# Substitutions at an Antibody Interface with a DUF6883 Domain-Containing Protein

The target is a DUF6883 domain-containing protein from *Methylobacterium radiodurans*, possibly one domain of a longer chain.

Target sequence: MTEALIGHLIGERSAVRTDVVHGRRRLIAEGPLATPDGREPRVRTVWQYTAAGTGRRLVTAVSLTR

Starting design, an antibody Fv with VH and VL each numbered sequentially from its first residue: VH: QVQLQQSGAEVKKPGESLKISCKGSGYKFAVYPIGWVRQMPGKGLEWMGIIDPIFSDTRYSPSFQGQVTISADKSISTAYMQWSSLKASDTAMYYCARTNLDGLSADDIRLLSAFDIWGQGTMVTVSS VL: DIQMTQSPSTLSASVGDRVTITCRASQSISNKLAWYQQKPGKAPKLLIYQASTLQSGVPSRFSGSESGTEFTLTISSLQPDDFATYYCQQYYSDSATFGQGTKLEIK

A model of the two together, with the target as the first chain:
């Protein structure tokens, strides 16, 4: 699962944008997520930067499909 | 094919300015930090600094802080290193390199990581 | 700064030999250690990251291990293509550092 979520962020099939929420910079990726069953649902992953700006951590992964 | 293509070799005189480039292709440039590495002739590798292109956040080795400027333009998938006034001691090969993100956990993706893709290098020669 | 002390500086070996190269960190760096191979006139190539994880496409004769602050790169059966200079790199702190390099020569 961790590798699939990182793959979602870095993969060519996801579009990336940024925002700032509660003073924290975030990186938002939207696109297909690799799954063991091969369905590849469209997912949004949200990655928050640390306060020091030294790292990113996943804070949300939500399906965009019903 | 993921690659980093660097600008061509430079021959300069002391006191001149220089900006060299590193263009990424075949991958999502903006989400991978780019590091810079110096190698003086016949010597080892020296880590100079790193940039996160999405926010233009930089970190420098203490040895290079104030000596060079690292920047990026994510709209053209390009990172840069520049000197305002070159010295003969700046003569070296300069590499850009992409960090690997696929070895990190989702809870702790560190912006500084190992370098999995390297540019071909830019030789900079500074002589009187 | 975290200092990386690499040994030996030069190593002579024959094809088929098992060789080891060592890096010692001046403080704990967890597993945040990479090994690179560099041939003359070429950019470095990543061999191992996280101390022991083999990079995709790297032959399985390369392996890495750690004990405390000591890290070892091992080539189990040396091949002609393996004669090169090897570097370790810590990426634990906010400022990475390389070891000074080990030149592996044919003998």

Every structure and outcome below is computed by a prediction model; none has been tested by experiment.

## VH F55→Y

Incorporating F55→Y in VH is predicted to leave affinity about the same, so the starting design remains the running best. Residue 55 lies in CDR-H2, where F55 packs against target residues T18, R25 and Y49. Y55 keeps all three contacts, and its side chain adds a hydrogen bond to the backbone of target R26. Elsewhere, the backbone of VH K28 loses its hydrogen bond to target E12, and VH I54 no longer packs on target T18. The likely reading is that the new polar contact is offset by these small losses.

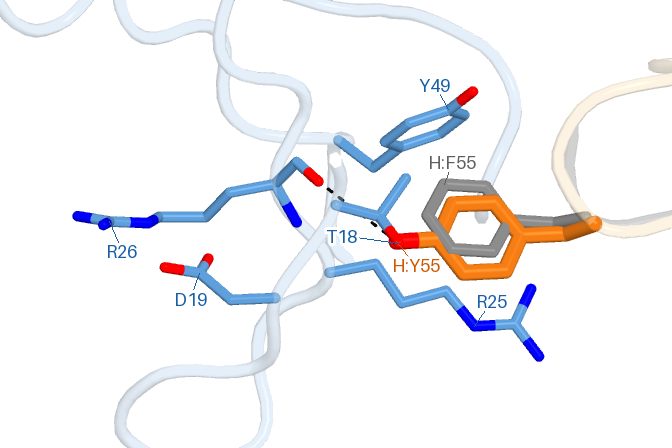
VH F55→Y, with the old side chain in gray, the new one in orange and target residues T18, D19, R25, R26 and Y49 in blue. Each close-up shows one of several predicted models, with close polar atoms joined by dashes; the text goes by what most predictions agree on, which may be fewer bonds.

## VH D102→F

Benchmarked against the running best, the D102→F variant is predicted to rank about equally for binding, and the starting design is kept. In CDR-H3, D102 makes no steady contact with the target. F102 does: it packs on target E3, I6, G7 and I10, a largely nonpolar patch of helix and adjoining loop. In exchange, VH K28 loses its packing on target V16, and VH R59 loses its side-chain hydrogen bond to the backbone of target A52. New hydrophobic contact is normally welcome, but here it probably only balances what is lost elsewhere.

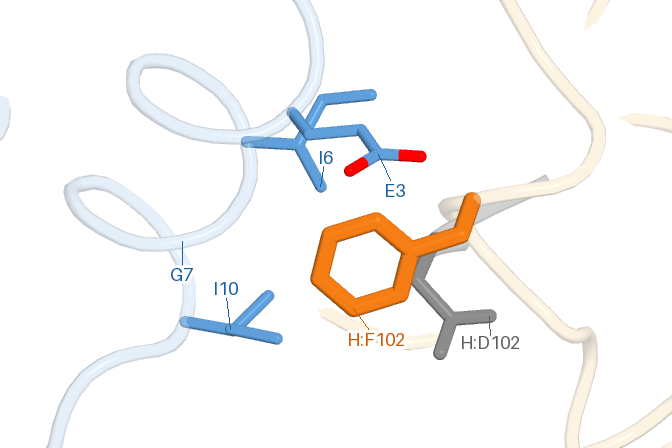
VH D102→F beside target residues E3, I6, G7 and I10.

## VH K28→Y + A106→F

Within the binder, the K28→Y + A106→F change is predicted to decrease affinity for the target by a large margin. The starting design stays in place. K28, in CDR-H1, is heavily engaged: its side chain hydrogen-bonds to the backbone of target L9, G11 and S14 and packs on target I10 and V16, while its own backbone hydrogen-bonds to target E12. A106, in CDR-H3, packs on target W47 and L58 and pairs backbone to backbone with L58. For the variant, the model settles on no reliable placement, so the new contacts cannot be read. Tyrosine lacks lysine's positive charge and phenylalanine is much bulkier than alanine; either could be at fault, and this design does not separate them.

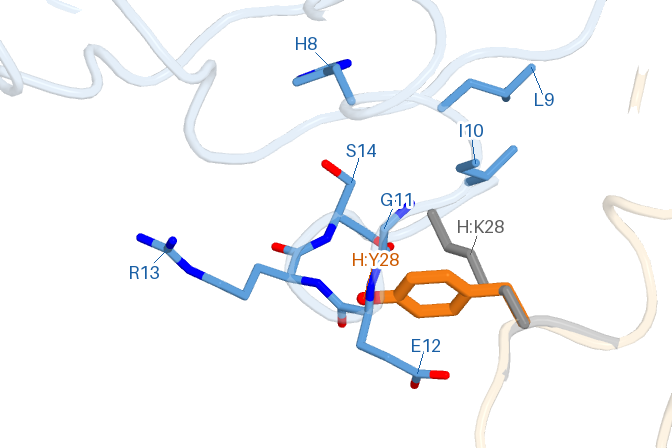
VH K28→Y, with the variant laid onto the earlier design's pose, near target residues H8, L9, I10, G11, E12, R13 and S14.

## VH D102→P + L111→D

A note on D102→P + L111→D: the pair is predicted to weaken affinity for the target, and the starting design remains the running best. Both residues are in CDR-H3. P102 only grazes target I6, where D102 had no steady contact. L111 begins by packing on target Y49, T54, G55 and R56, with a backbone-to-backbone hydrogen bond to T54. D111 keeps that bond and the T54 packing and forms a salt bridge with target R56, but gives up Y49 and G55. VH I54 also loses target T18, and VH R59 its hydrogen bond to the backbone of A52. The new charge pair may not repay the lost nonpolar contact, though proline's part in the result remains unresolved.

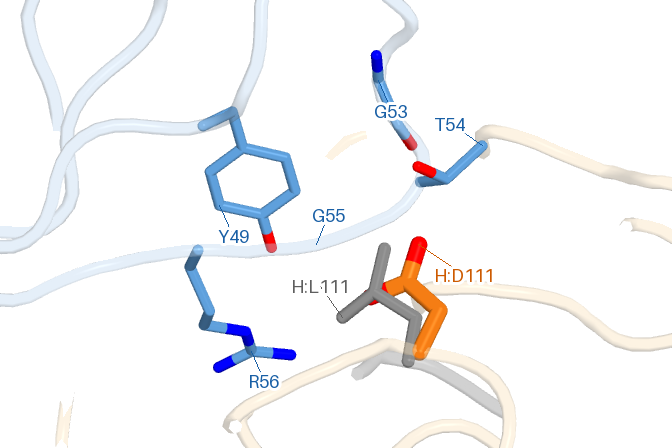
VH L111→D beside target residues Y49, G53, T54, G55 and R56.

## VH Y32→F + L111→K

Under Y32→F + L111→K, predicted affinity for the target goes down, and the starting design is retained. In CDR-H1, Y32 packs on target I10, and F32 does the same. The larger shift is in CDR-H3. K111 keeps the backbone pairing with target T54, packs on G53 and T54, and hydrogen-bonds through its side chain to the backbone of G53, but it no longer packs on Y49, G55 or R56. Placing a positive charge near target R56 is plausibly unfavorable as well. The two substitutions arrive together, so the blame cannot be assigned with certainty.

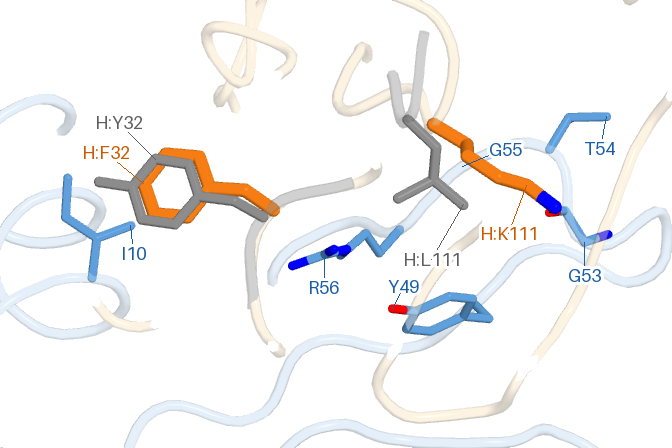
VH L111→K and Y32→F, with target residues I10, Y49, G53, T54, G55 and R56.

## VH L111→W

The predicted binding call for L111→W is a loss, and the starting design stands. Here position 111 changes alone. W111 preserves the backbone pairing with target T54, packs on G53 and T54, and adds side-chain hydrogen bonds to the backbone of both. Like lysine, it loses the packing on target Y49, G55 and R56. Tryptophan is hydrophobic but far larger than leucine, which suggests that size matters here as well as nonpolar character.

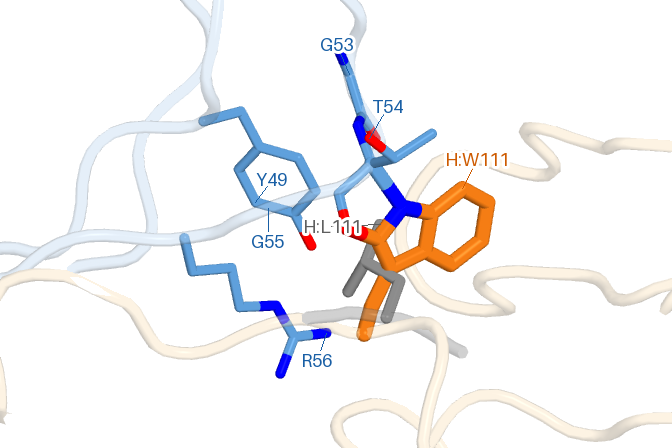
VH L111→W beside target residues Y49, G53, T54, G55 and R56.

## VH R59→Y + S105→G

Incorporating R59→Y + S105→G is predicted to reduce affinity, so the starting design is still the one to beat. In CDR-H2, the R59 side chain hydrogen-bonds to the backbone of target A52; Y59 bonds to the backbone of target G53 instead. In CDR-H3, S105 lightly touches target T2 and I6, while G105 reaches only T2. The neighboring A106 loses its packing on target W47 and L58 and its backbone pairing with L58. Glycine is more flexible than serine and may loosen this stretch, but the pair does not isolate that effect.

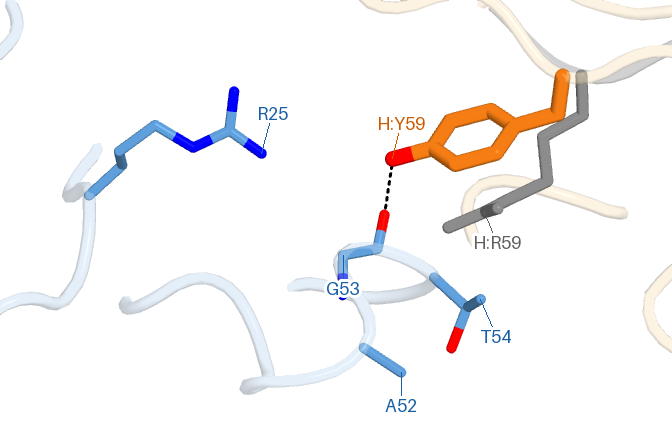
VH R59→Y near target residues R25, A52, G53 and T54.

## VH K28→I + F55→E

Benchmarked against the running best, the K28→I + F55→E variant is predicted to rank far lower for binding, and the starting design is kept. K28 brings its hydrogen bonds to the target's L9–S14 loop region and its packing on I10 and V16; F55 brings its packing on T18, R25 and Y49. Again the model finds no dependable placement, so no replacement contacts can be described. Isoleucine can still pack but cannot form lysine's side-chain hydrogen bonds, a plausible cause. The design does not separate it from the new acid at 55.

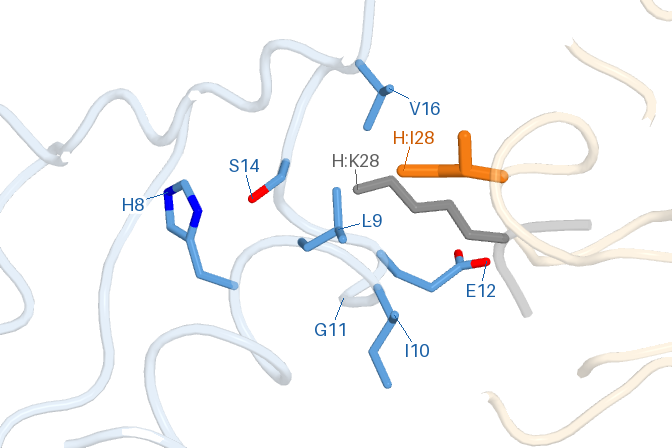
VH K28→I, with target residues H8, L9, I10, G11, E12, S14 and V16.

## VH D108→L

Within the binder, the D108→L change is predicted to increase affinity for the target, and this design becomes the running best. In CDR-H3, D108 touches target R56 only lightly, with no salt bridge despite the opposite charges. L108 packs on target G55, R56 and R57. Backbone pairing with target L58 passes from VH A106 to VH D107; A106 also loses its packing on W47, and VH I54 its packing on T18. The gain probably reflects the broader nonpolar contact that leucine offers along this strand.

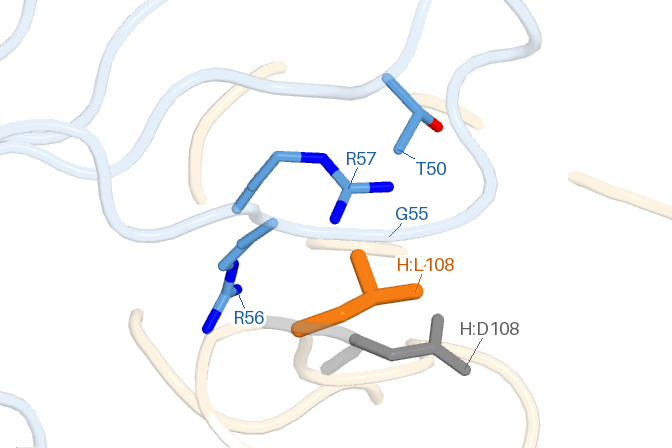
VH D108→L beside target residues T50, G55, R56 and R57.

## VH D102→K + I109→V

A note on D102→K + I109→V: the pair is predicted to improve affinity for the target, and both substitutions join D108→L in the running best. D102 has no steady contact, whereas K102 forms a salt bridge with target E3. I109 packs on target I6 and W47 and pairs backbone to backbone with R56; the smaller V109 keeps I6 and the pairing but drops W47. VH R59 now packs on target T54 and VH L104 on target T2, while VH L111 loses Y49 and G55. The opposite charges at K102 and E3 offer a reasonable explanation, but the contribution of valine is not isolated.

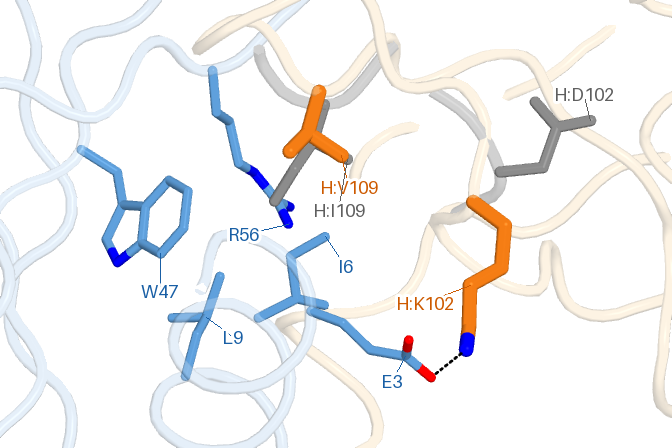
VH I109→V and D102→K, with target residues E3, I6, L9, W47 and R56.

## VH Y32→V

Under Y32→V, predicted affinity for the target goes up, and the substitution is carried forward. V32 packs on target I10 just as Y32 does. Around it, VH K28 gains a backbone pairing with I10 and packing on V16, and VH V31 gains packing on L9. K28 gives up its side-chain hydrogen bonds to the backbone of L9 and G11, and VH R59 its packing on T54. A compact nonpolar side chain may suit I10 better, although the mixed contact changes do not settle the matter.

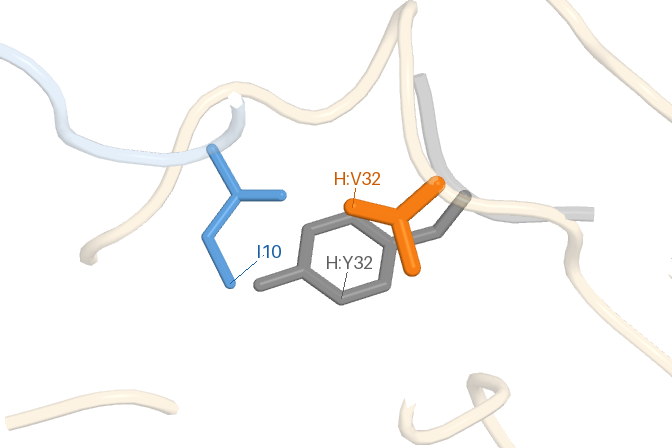
VH Y32→V beside target residue I10.

## VH Y27→K

The predicted binding call for Y27→K is a loss, so the Y32→V design remains the running best. In CDR-H1, Y27 lies in light contact with target I10 and E12. K27 makes a backbone hydrogen bond to E12, but its charged side chain forms no salt bridge there. VH K28 regains its side-chain hydrogen bonds to the backbone of L9 and G11 but loses its backbone pairing with I10. VH I54 gains packing on L27, while VH V31 loses L27 and VH L111 loses Y49. Losing the aromatic ring near I10 is a likely cost.

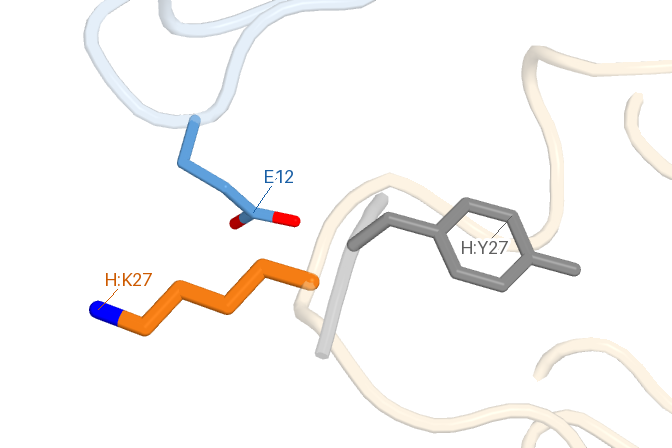
VH Y27→K near target residue E12, with the old binder laid onto the new pose.

## VH G26→S + Y27→F

Incorporating G26→S + Y27→F is predicted to leave affinity about the same, and the running best does not change. Both residues are in CDR-H1. S26, like G26, only skims target E12, and F27 keeps the same light contact with I10 and E12 as Y27. The VH K28 side chain gains a hydrogen bond to the backbone of E12. Phenylalanine retains the aromatic ring without the hydroxyl, which suggests that the hydroxyl matters little here.

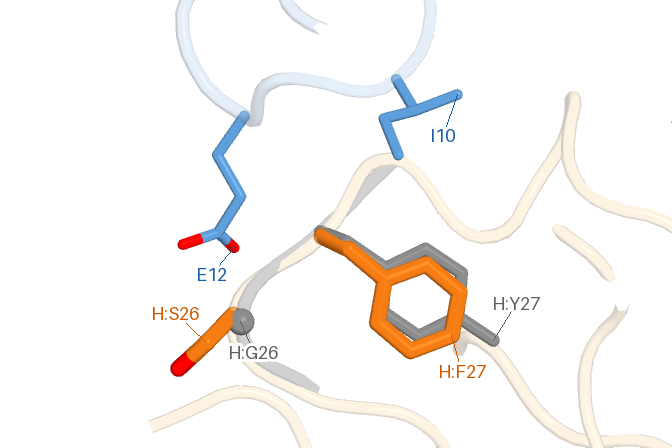
VH Y27→F and G26→S beside target residues I10 and E12.

## VH F55→E

Benchmarked against the running best, the F55→E variant is predicted to rank about equally for binding, and F55 is retained. E55 still packs on target R25 and Y49 but loses T18. In return it forms a salt bridge with R25, and the VH R59 side chain hydrogen-bonds to the backbone of A52. Charge attraction probably makes up for the lost nonpolar contact. Since glutamate is tolerated here, suspicion for the earlier K28→I + F55→E loss falls more on position 28, though that pair was built on a different background.

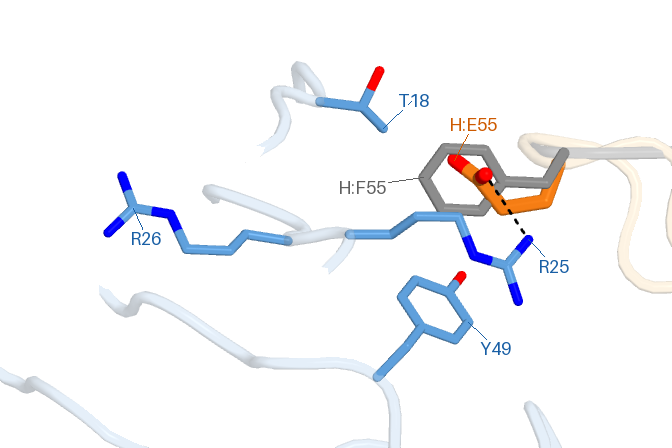
VH F55→E, with target residues T18, R25, R26 and Y49.

## VH L112→T

Within the binder, the L112→T change is predicted not to alter affinity appreciably, and the running best stands. L112, in CDR-H3, has only a glancing contact with target T54, and T112 has no steady one. D94 of VL gains packing on T54, while VH L111 loses Y49. A side chain that does so little at the interface can plausibly become smaller and more polar at little cost.

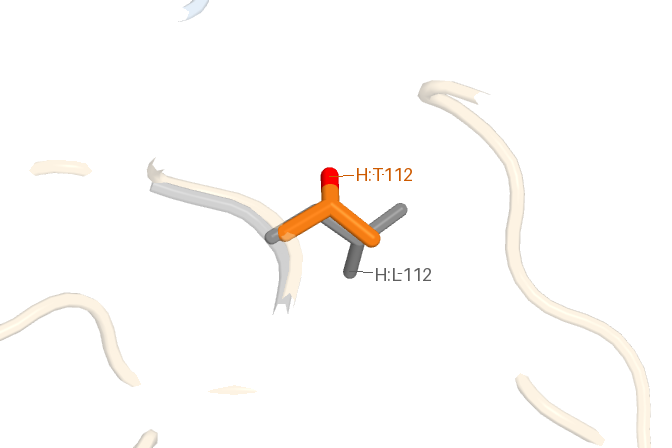
VH L112→T, where no target residue is close enough to be drawn.

## The Overall Best Design

The best design combines D108→L, D102→K, I109→V and Y32→V, all in VH, with VL unchanged. It is predicted to bind far better than the starting design.

Final design: VH: QVQLQQSGAEVKKPGESLKISCKGSGYKFAVVPIGWVRQMPGKGLEWMGIIDPIFSDTRYSPSFQGQVTISADKSISTAYMQWSSLKASDTAMYYCARTNLKGLSADLVRLLSAFDIWGQGTMVTVSS VL: DIQMTQSPSTLSASVGDRVTITCRASQSISNKLAWYQQKPGKAPKLLIYQASTLQSGVPSRFSGSESGTEFTLTISSLQPDDFATYYCQQYYSDSATFGQGTKLEIK

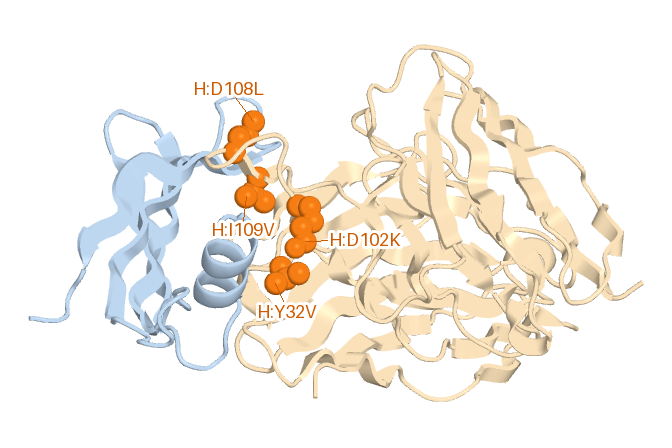
The whole final complex, with the target in pale blue, the binder in pale orange and the side chains that differ from the start as orange spheres.

## What This Target Wants from a Binder

The predictions favor a VH-dominated interface. In CDR-H1, they favor keeping K28, whose long, charged side chain serves the L9–S14 region; both designs that replace it fall far, though each carries a second substitution. V31 and a compact nonpolar residue at 32 suit the surface around target I10. Position 27 accepts tyrosine or phenylalanine, but lysine is disfavored.

In CDR-H2, D52 and D57 form salt bridges with target R56 and R25, and I54 packs on T18; these three are never varied, so their value is inferred from contacts alone. Position 55 tolerates an aromatic residue or glutamate.

In CDR-H3, leucine is favored at 108, and at 111 over aspartate, lysine or tryptophan, although only tryptophan is tested there alone. Lysine at 102 and valine at 109 are favored as a pair. K102's salt bridge with target E3 is absent from the final predicted interface, where it packs on I6 instead, so its role remains uncertain. D107 pairs with target R57.

The broader lesson is to match acids to the target's arginines where a salt bridge actually forms, and to use fitted nonpolar side chains elsewhere. The predictions advise against disturbing K28, placing bulk or charge at 111, or assuming that a new contact guarantees a gain.